Side-chain swaps in a nanobody designed against a winged helix-turn-helix regulator

A loop cysteine, lying between two helical stretches that carry leucines, small hydroxyl side chains and glutamates, marked the site examined here. It belonged to the target, a winged helix-turn-helix transcriptional regulator from Eubacteriales, and the binder was a 123-residue nanobody (VHH).

Target sequence: MTQKNDFYDENAELLKALSNPTRLKIICLLSENKCNVVSIETSLGIKQSNISRQLFVLKSAGIVKGEREGNEIFYEIINEKVIRLVNCLEN

Starting nanobody sequence: QVQLVETGGGLVQAGGSLRLSCVASGGNFSIDAVGWFRQAPGKERDFVAGIFLRGGNTYYQDSVKGRFTISRDNAKNTVYLQMNSLKPEDTAVYYCKAAARDRDTGEPYKGVWGRGTLVTVSS

Backbone model:
């Protein structure tokens, strides 16, 4: 039964991480392509400090990862359930 | 060196319309996102509208939603801001900003800004 409880606990934490309009906007952008903070700021008009804070929440929840490409960090969704969820919400 | 030039500003009466253009040129680049910002005298530069060019997603400041429309022409490397139902509080210098990358290396530039175009809305 512990695996069943782990399933609910893990998915509840996942949904909590997504239950924020700014984080949803970021996730929708990342579902199209990996992005650096400048692209997110430019598209959404949200200050970089707020974006960094939201990305930290998403990273801590295992939803995104950052990877260095040259002198920048690009973020991408690494949780396949989140990719499918975003597709469902947009359709 | 990527450069942005805004055009289309001017004087217009309240209730009128203007279309701003942001044209990107110079160098071998790709653009991931474009945003319009504005700065009224004595105030900070504020977000107006943005577009993520890969997905086409658009975003608007609440005060302009329904009145302004951001759009693009990829063939011309141009992003537009259609401004309808203009109000005196829309008076500002309008800037475009691009999130651009070098096409050869893929390295992102820091945000690239245009010089701005003045929009004055009279009562």
């Amino acid at each position: 039964m512990t695996q069943k409880n782990d399933f609910y606990d893990e998915n509840a934490e996942l949904l909590k991480a997504l239950s924020n309009p700014t984080r949803l906007k970021i996730i929708c952008l990342l579902s199209e392509n990996k992005c650096n903070v400048v692209s997110i700021e430019t598209s959404l008009g949200i200050k970089q400090s707020n974006i960094s804070r939201q990305l930290f929440v998403l990273k801590s929840a295992g939803i995104v990862k950052g990877e260095r490409e040259g002198n920048e960090i690009f973020y991408e969704i690494i949780n396949e359930k989140v990719i499918r969820l975003v597709n469902c919400l947009e359709n | 060196q990527v450069q942005l030039v805004e055009t289309g500003g001017g004087l217009v009466q309240a209730g009128g319309s203007l279309r701003l253009s942001c044209v990107a040129s110079g160098g071998n680049f790709s653009i991931d996102a474009v945003g319009w910002f504005r700065q009224a005298p004595g105030k900070e530069r504020d977000f107006v509208a943005g577009i993520f060019l890969r997905g086409g997603n658009t975003y608007y400041q609440d005060s302009v939603k329904g009145r302004f429309t951001i759009s693009r022409d990829n063939a011309k490397n141009t992003v537009y801001l259609q401004m309808n139902s203009l109000k005196p509080e829309d008076t500002a210098v309008y800037y475009c900003k691009a999130a651009a990358r070098d096409r050869d290396t893929g390295e992102p530039y820091k945000g690239v800004w245009g010089r701005g175009t003045l929009v004055t809305v009279s009562s």

Changes in binding reflect how each variant's predicted interface was rated, so structures and outcomes alike were computed, not measured. Each variant carried one swap and was compared with the working design, the best sequence up to that point. Residues are numbered sequentially along each chain, not by an antibody scheme.

The Gly35→Asn variant, in the binder's CDR1, was predicted to reduce affinity sharply. The glycine had only grazed target Thr42, and with asparagine no reliable complex emerged. Glycine has no side chain, so its light contact may have marked a spot with little room for one.

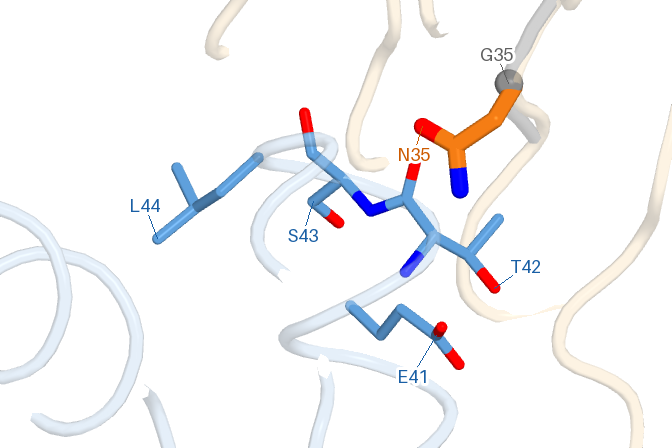
Gly35→Asn laid onto the earlier pose, with the old residue in gray, the new side chain in orange and target Glu41, Thr42, Ser43 and Leu44 in blue. In every panel, a dashed line is a polar contact in that particular model; some don't hold up in repeat predictions, and the text doesn't count them.

Relative to the working design, Ala33→Thr in CDR1 seemed to disfavor the modelled complex. Alanine had rested against target Ser39 and Thr42, and threonine kept both contacts while adding a hydrogen bond to target Ser43. Fitting a branched side chain so close to the helix perhaps cost more than the bond returned.

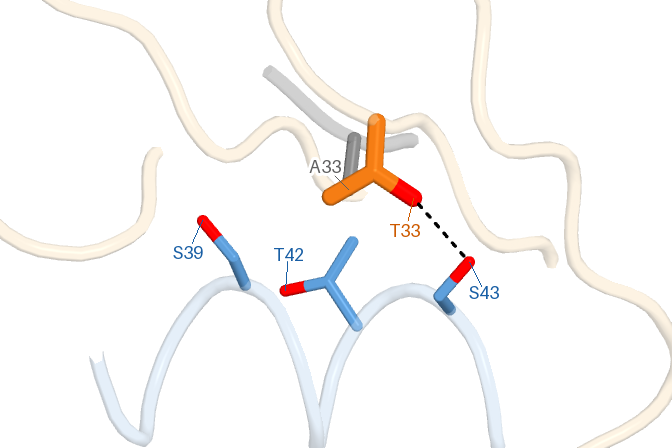
Ala33→Thr beside target Ser39, Thr42 and Ser43.

Gly35→Tyr was predicted to bind far worse than the working design. The glycine's faint contact with target Thr42 gave way to a binder that could not be placed with confidence. A compact amide and a large ring had now fared alike, suggesting that the difficulty lay in adding bulk here at all.

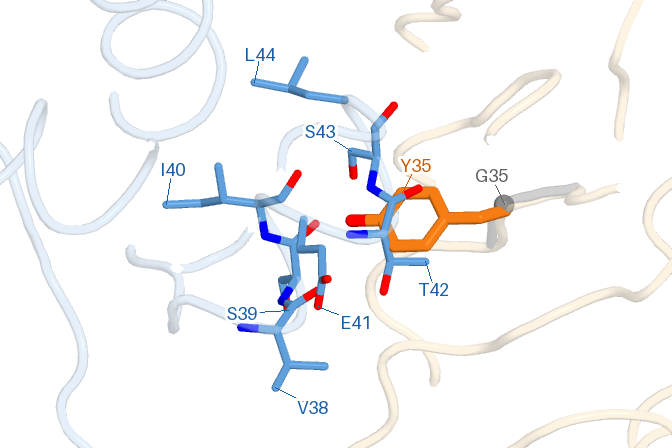
Gly35→Tyr superimposed on the earlier pose, with target residues Val38 through Leu44.

In CDR2, Gly55→Tyr was computed to be a strongly affinity-reducing swap. The glycine had lain just within reach of target Glu32, and the variant yielded no dependable binding arrangement. Glycine permits backbone turns that strain other residues, and the loop may have relied on that freedom.

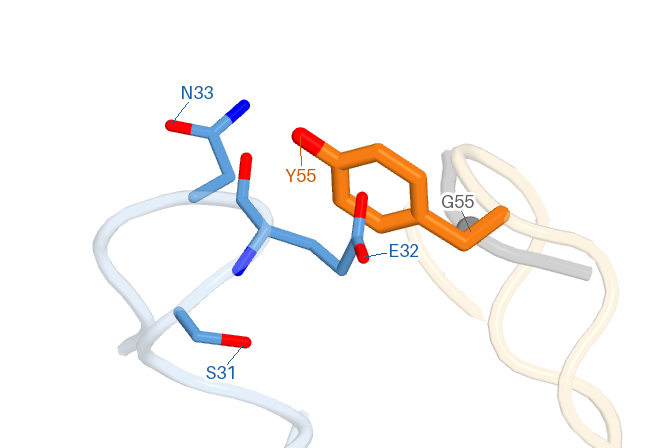
Gly55→Tyr laid onto the earlier pose near target Ser31, Glu32 and Asn33.

Phe52→Trp, also in CDR2, appeared in the prediction to hinder complex formation. Phenylalanine had lain against target Leu29, Asn33 and Cys35, the loop cysteine, and tryptophan met the same residues. Leucine and cysteine suit a nonpolar ring, but the larger indole found no new partner and may have fitted less comfortably.

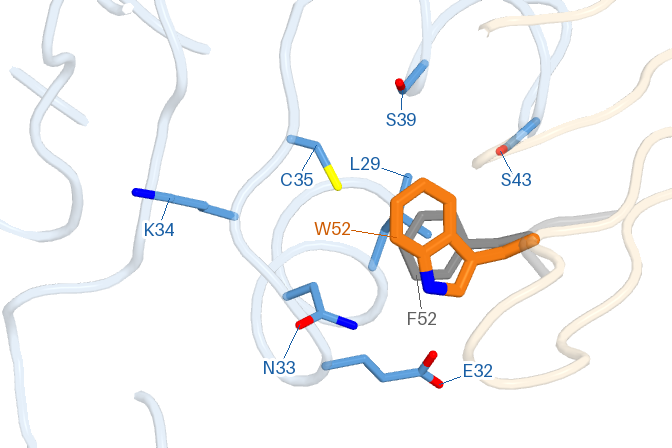
Phe52→Trp among target residues including Leu29, Asn33 and Cys35.

Against the working design, the CDR1 swap Asp32→Trp was expected to bind worse. Both side chains merely brushed target Ser39, so the contacts offered little explanation. A large hydrophobic group had been added without finding a target surface to cover.

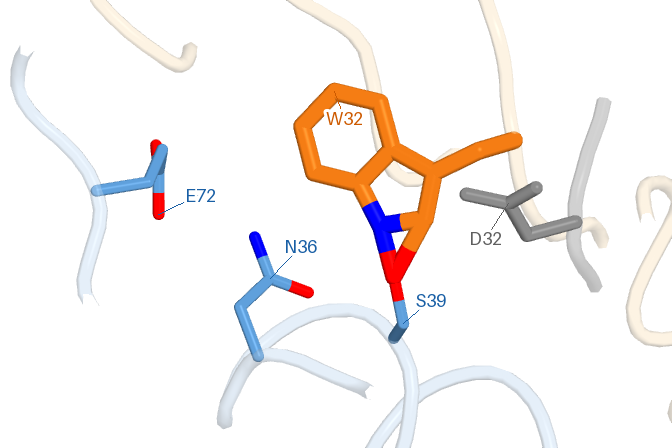
Asp32→Trp with target Asn36, Ser39 and Glu72.

The Gly55→Phe variant lowered predicted affinity. Where glycine had hardly reached target Glu32, the ring settled against both Glu32 and Asn33, polar partners with little to offer a hydrophobic group. Both aromatic swaps at this position had lost ground, consistent with a loop that needed glycine's small size or flexibility.

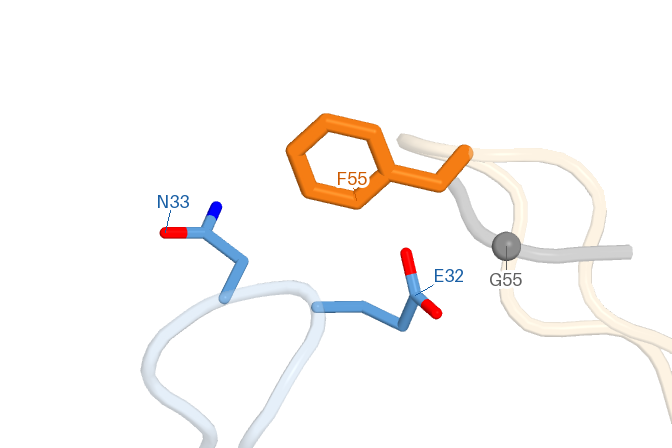
Gly55→Phe next to target Glu32 and Asn33.

Asp32→Asn was predicted to favor complex formation. The aspartate's glancing contact with target Ser39 became a hydrogen bond. In CDR3, binder Tyr109 also came to lie against target Glu72 and Phe74 and formed a backbone hydrogen bond to Glu72. Asparagine keeps the size of aspartate but is neutral and can donate hydrogen bonds. Because tryptophan had removed the charge too, the benefit probably depended on the small amide and not on neutrality alone. Asn32 was carried into the working design.

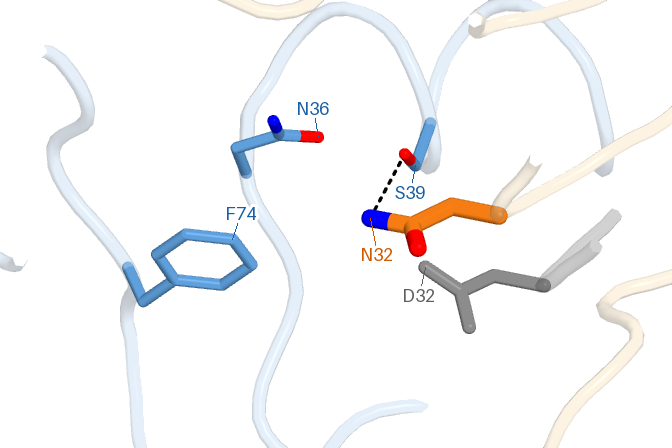
Asp32→Asn with target Asn36, Ser39 and Phe74.

Compared with this new working design, Lys97→Asn in CDR3 was modelled as binding far worse. Lysine had formed a salt bridge with target Glu41 and leaned on Thr42, and without it no credible complex was found. Asparagine has neither the charge nor the reach of lysine, which suggested that these contacts helped anchor the binder.

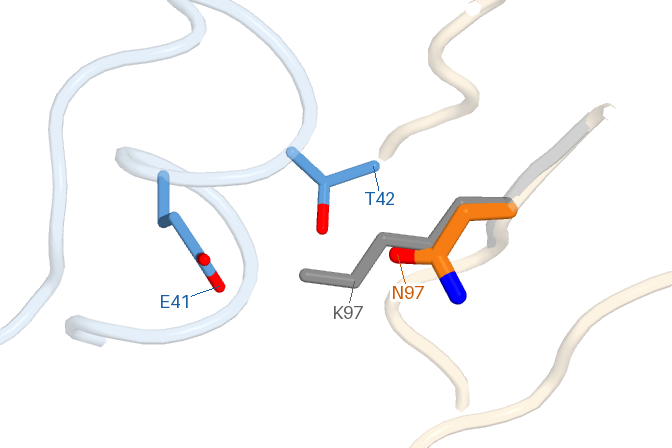
Lys97→Asn overlaid on the earlier pose beside target Glu41 and Thr42.

Phe52→Trp, repeated with Asn32 in place, brought a large fall in predicted affinity. Phenylalanine had still covered target Leu29, Asn33 and Cys35, but this time the tryptophan variant could not be positioned reliably. The indole thus seemed a poor fit in both backgrounds.

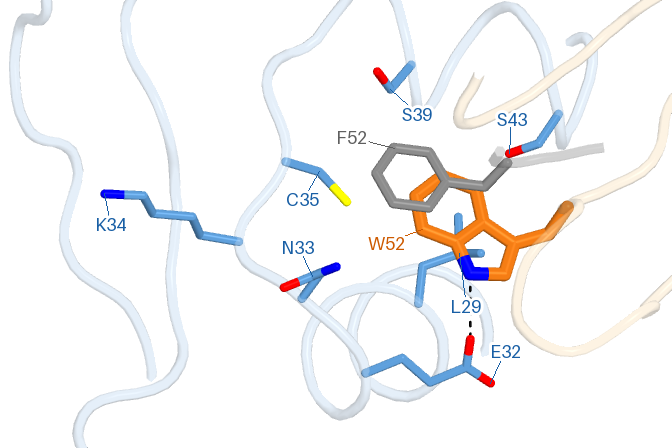
Phe52→Trp in the Asn32 design, near target Leu29, Asn33 and Cys35.

Relative to the working design, Phe52→Leu was computed to disfavor the complex. Leucine held on to target Leu29 and Cys35 but lost Asn33. Although binder Asn57 gained contact with target Glu32, binder Asn32 lost its hydrogen bond to target Ser39, and binder Tyr109 lost its backbone bond and packing with target Glu72. Hydrophobicity alone was apparently insufficient, and the flat ring may have helped seat the other loops.

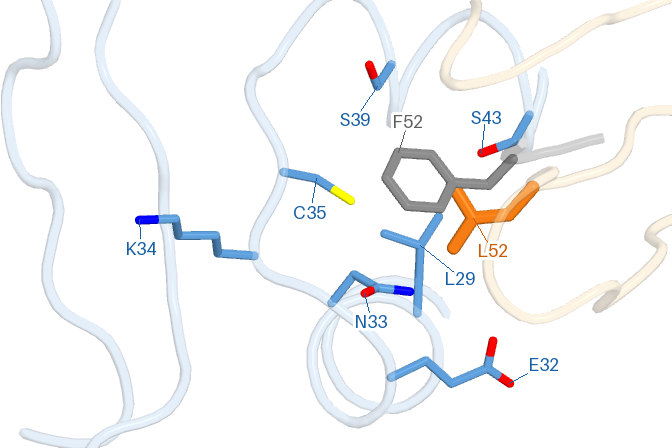
Phe52→Leu facing target Leu29, Glu32, Asn33 and Cys35.

Asn57→Arg, in CDR2, was predicted to bind better than the working design. Asparagine had only skimmed target Leu29 and Glu32. Arginine stretched along target Cys28, Leu29 and Glu32, hydrogen-bonded to the Cys28 backbone and formed salt bridges with Glu32 and Glu90. Elsewhere, binder Arg54 gained a backbone hydrogen bond to target Asn33, while binder Tyr109 ceased to pack against target Glu72. A long side chain with a positive tip probably suited this patch because it could reach carboxylates that asparagine had left unpaired. Arg57 joined Asn32 in the working design.

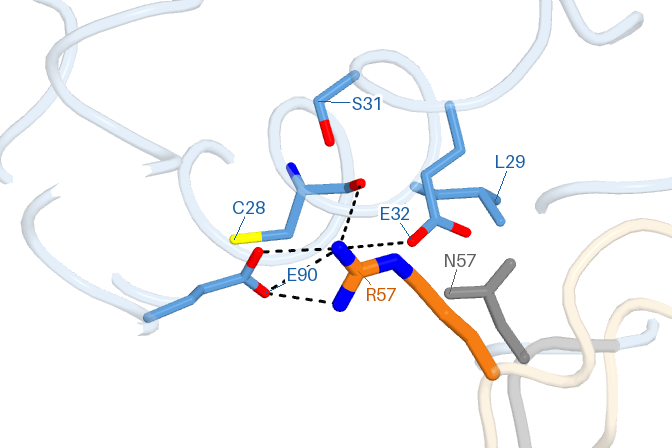
Asn57→Arg with target Cys28, Leu29, Glu32 and Glu90.

On that background, Phe52→Tyr was a strongly affinity-reducing swap in the prediction. Tyrosine retained target Leu29, Asn33 and Cys35 and hydrogen-bonded to the Lys34 backbone, but gave up a contact that phenylalanine had made with Ser39. Also lost were the hydrogen bonds from binder Asn32 and Arg54 to target Ser39 and Asn33, respectively, and the packing of binder Ala33 against target Ser43. In this design, accommodating the hydroxyl may have shifted the neighboring residues.

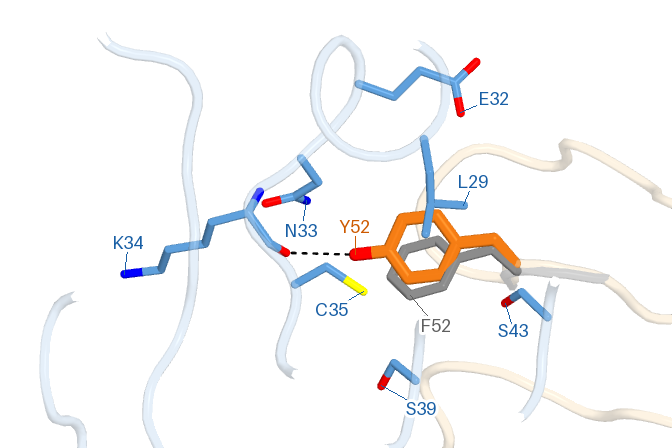
Phe52→Tyr with target Leu29, Asn33, Lys34, Cys35 and Ser39.

Gly111→Val, in CDR3, seemed to promote formation of the modelled complex. Valine, like glycine, made only marginal contact with target Val38, so the local contacts did not explain the gain. Farther away, binder Arg57 gained a backbone hydrogen bond to target Glu32, and binder Tyr59 bonded to the backbone of target Lys25 and packed against Leu29. In exchange, binder Phe52 drew away from target Ser39, binder Arg57 left target Leu29, and binder Arg54 lost its backbone bond to target Asn33. Valine may have acted indirectly by stiffening CDR3. Val111 was kept alongside Asn32 and Arg57.

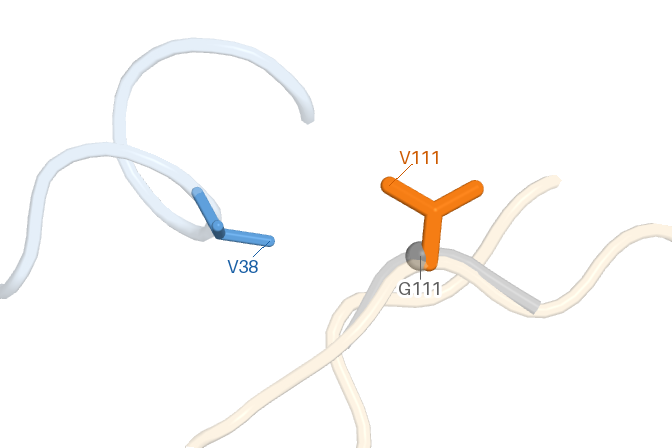
Gly111→Val near target Val38.

Versus the updated working design, Pro108→Leu in CDR3 was expected to bind worse. Both residues sat against target Asn71 and Glu72, leaving no lost contact to account for the result. Proline restricts the backbone, and that restraint may have helped shape the loop.

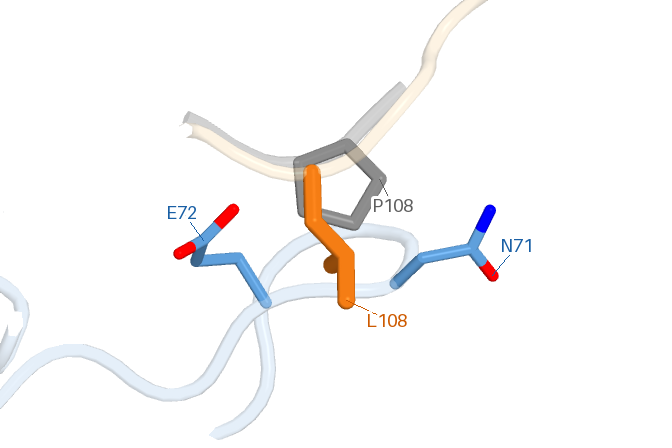
Pro108→Leu beside target Asn71 and Glu72.

The CDR2 variant Gly50→Arg cut computed affinity severely. Glycine had made slight contact with target Thr42 and Ser43, and arginine left the binder without a trustworthy placement. As at binder position 35, the missing side chain probably left space for the target helix.

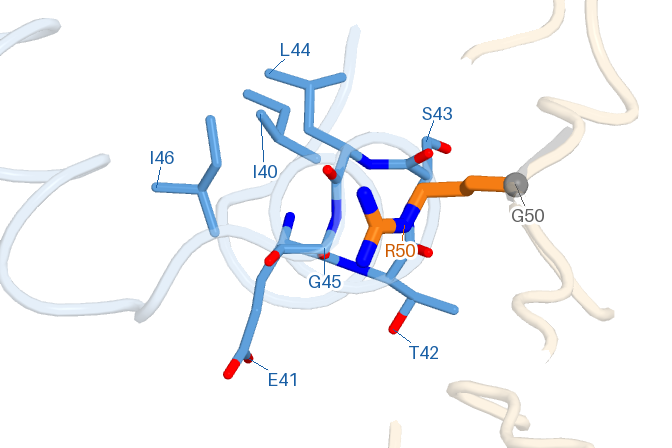
Gly50→Arg set onto the earlier pose, with target residues Ile40 through Ile46.

Tyr109→Arg, in CDR3, was predicted to disfavor complex formation strongly. Tyrosine had nestled against target Asn36, Glu72 and Phe74, with a backbone hydrogen bond to Glu72, whereas arginine made no lasting contact despite the nearby acid. Binder Arg54 gained a hydrogen bond to target Asn33, and binder Arg101 met target Phe74. However, binder Arg57 lost its backbone bond to target Glu32, and binder Tyr59 lost its bond and packing with target Lys25. This patch appeared to reward an aromatic surface more than a complementary charge.

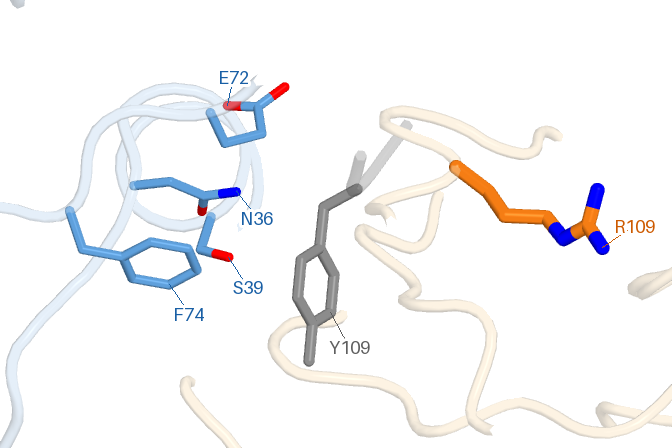
Tyr109→Arg with target Asn36, Ser39, Glu72 and Phe74.

Tyr109→Leu was modelled as binding far worse than the working design. Leucine preserved the backbone bond and packing with target Glu72 but lost Asn36 and Phe74. Binder Arg57 again lost its backbone bond to target Glu32, and binder Tyr59 its hold on target Lys25. A new salt bridge from binder Arg101 to target Glu72 did not compensate, nor did contacts from binder Arg54 and Arg57 to target Asn33 and Leu29, respectively. Together, the swaps at position 109 implied that tyrosine's reach across target Asn36 and Phe74 mattered.

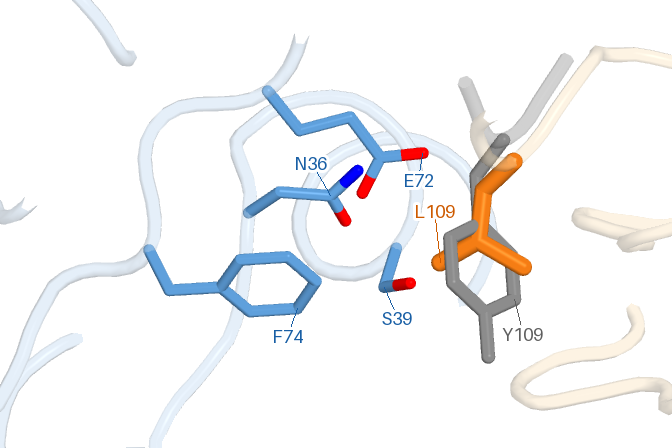
Tyr109→Leu with target Asn36, Ser39, Glu72 and Phe74.

Phe52→Tyr, revisited with Val111 present, was predicted to be roughly affinity-neutral. Tyrosine kept the contacts with target Leu29, Asn33 and Cys35 and again bonded to the Lys34 backbone. This time nothing was lost elsewhere, and binder Arg54 regained its backbone bond to target Asn33. The two backgrounds differed only at binder position 111, so tolerance of the hydroxyl seemed to depend on a residue in another loop. The working design retained phenylalanine.

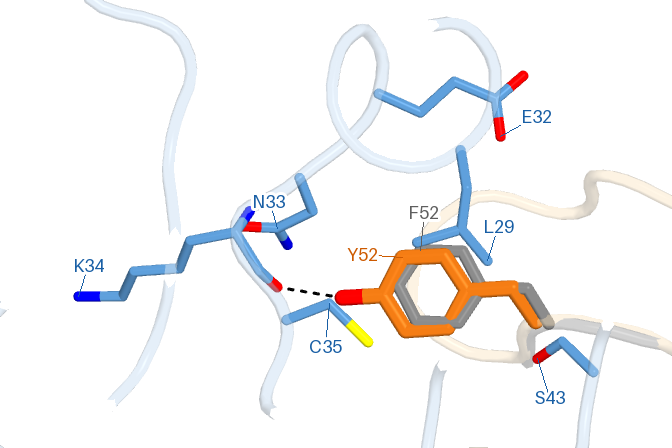
Phe52→Tyr in the Val111 design, with target Leu29, Asn33, Lys34 and Cys35.

The best design overall combined Asp32→Asn, Asn57→Arg and Gly111→Val. It was predicted to bind far better than the starting nanobody, and its interface was modelled with confidence.

Final nanobody sequence: QVQLVETGGGLVQAGGSLRLSCVASGGNFSINAVGWFRQAPGKERDFVAGIFLRGGRTYYQDSVKGRFTISRDNAKNTVYLQMNSLKPEDTAVYYCKAAARDRDTGEPYKVVWGRGTLVTVSS

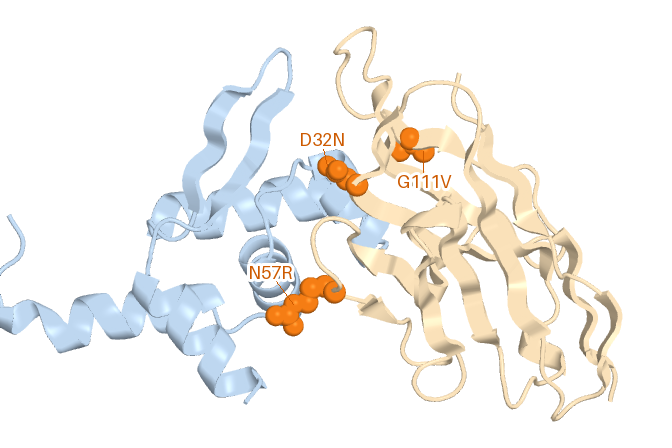
The whole final complex, with the target in pale blue, the binder in pale orange and the side chains that differ from the start as orange spheres.

Taken together, the predictions favored aromatic packing supported by long, positively charged side chains. Binder Phe52 covered target Leu29, Asn33 and Cys35, and binder Tyr109 spanned target Asn36, Glu72 and Phe74. Binder Arg57 paired with target Glu32 and Glu90, and binder Lys97 with target Glu41. A small neutral amide was preferred at binder position 32, facing target Ser39, as were proline at 108 and valine at 111, both perhaps for loop shape. Binder Phe47, Arg54, Tyr59 and Ala99 also lined the interface but were never swapped, so their preferences remained unknown.

The predictions disfavored added bulk at binder Ala33, Gly35 and Gly50, all close to target Thr42, and aromatic rings at binder Gly55. They also argued against giving up the lysine at binder position 97 or the ring at 109, and against tryptophan or leucine at 52, where tyrosine was at best neutral. An extra hydrogen bond or contact was not enough by itself, and the favored binder reached for the target's glutamates while staying small where the target helix came close.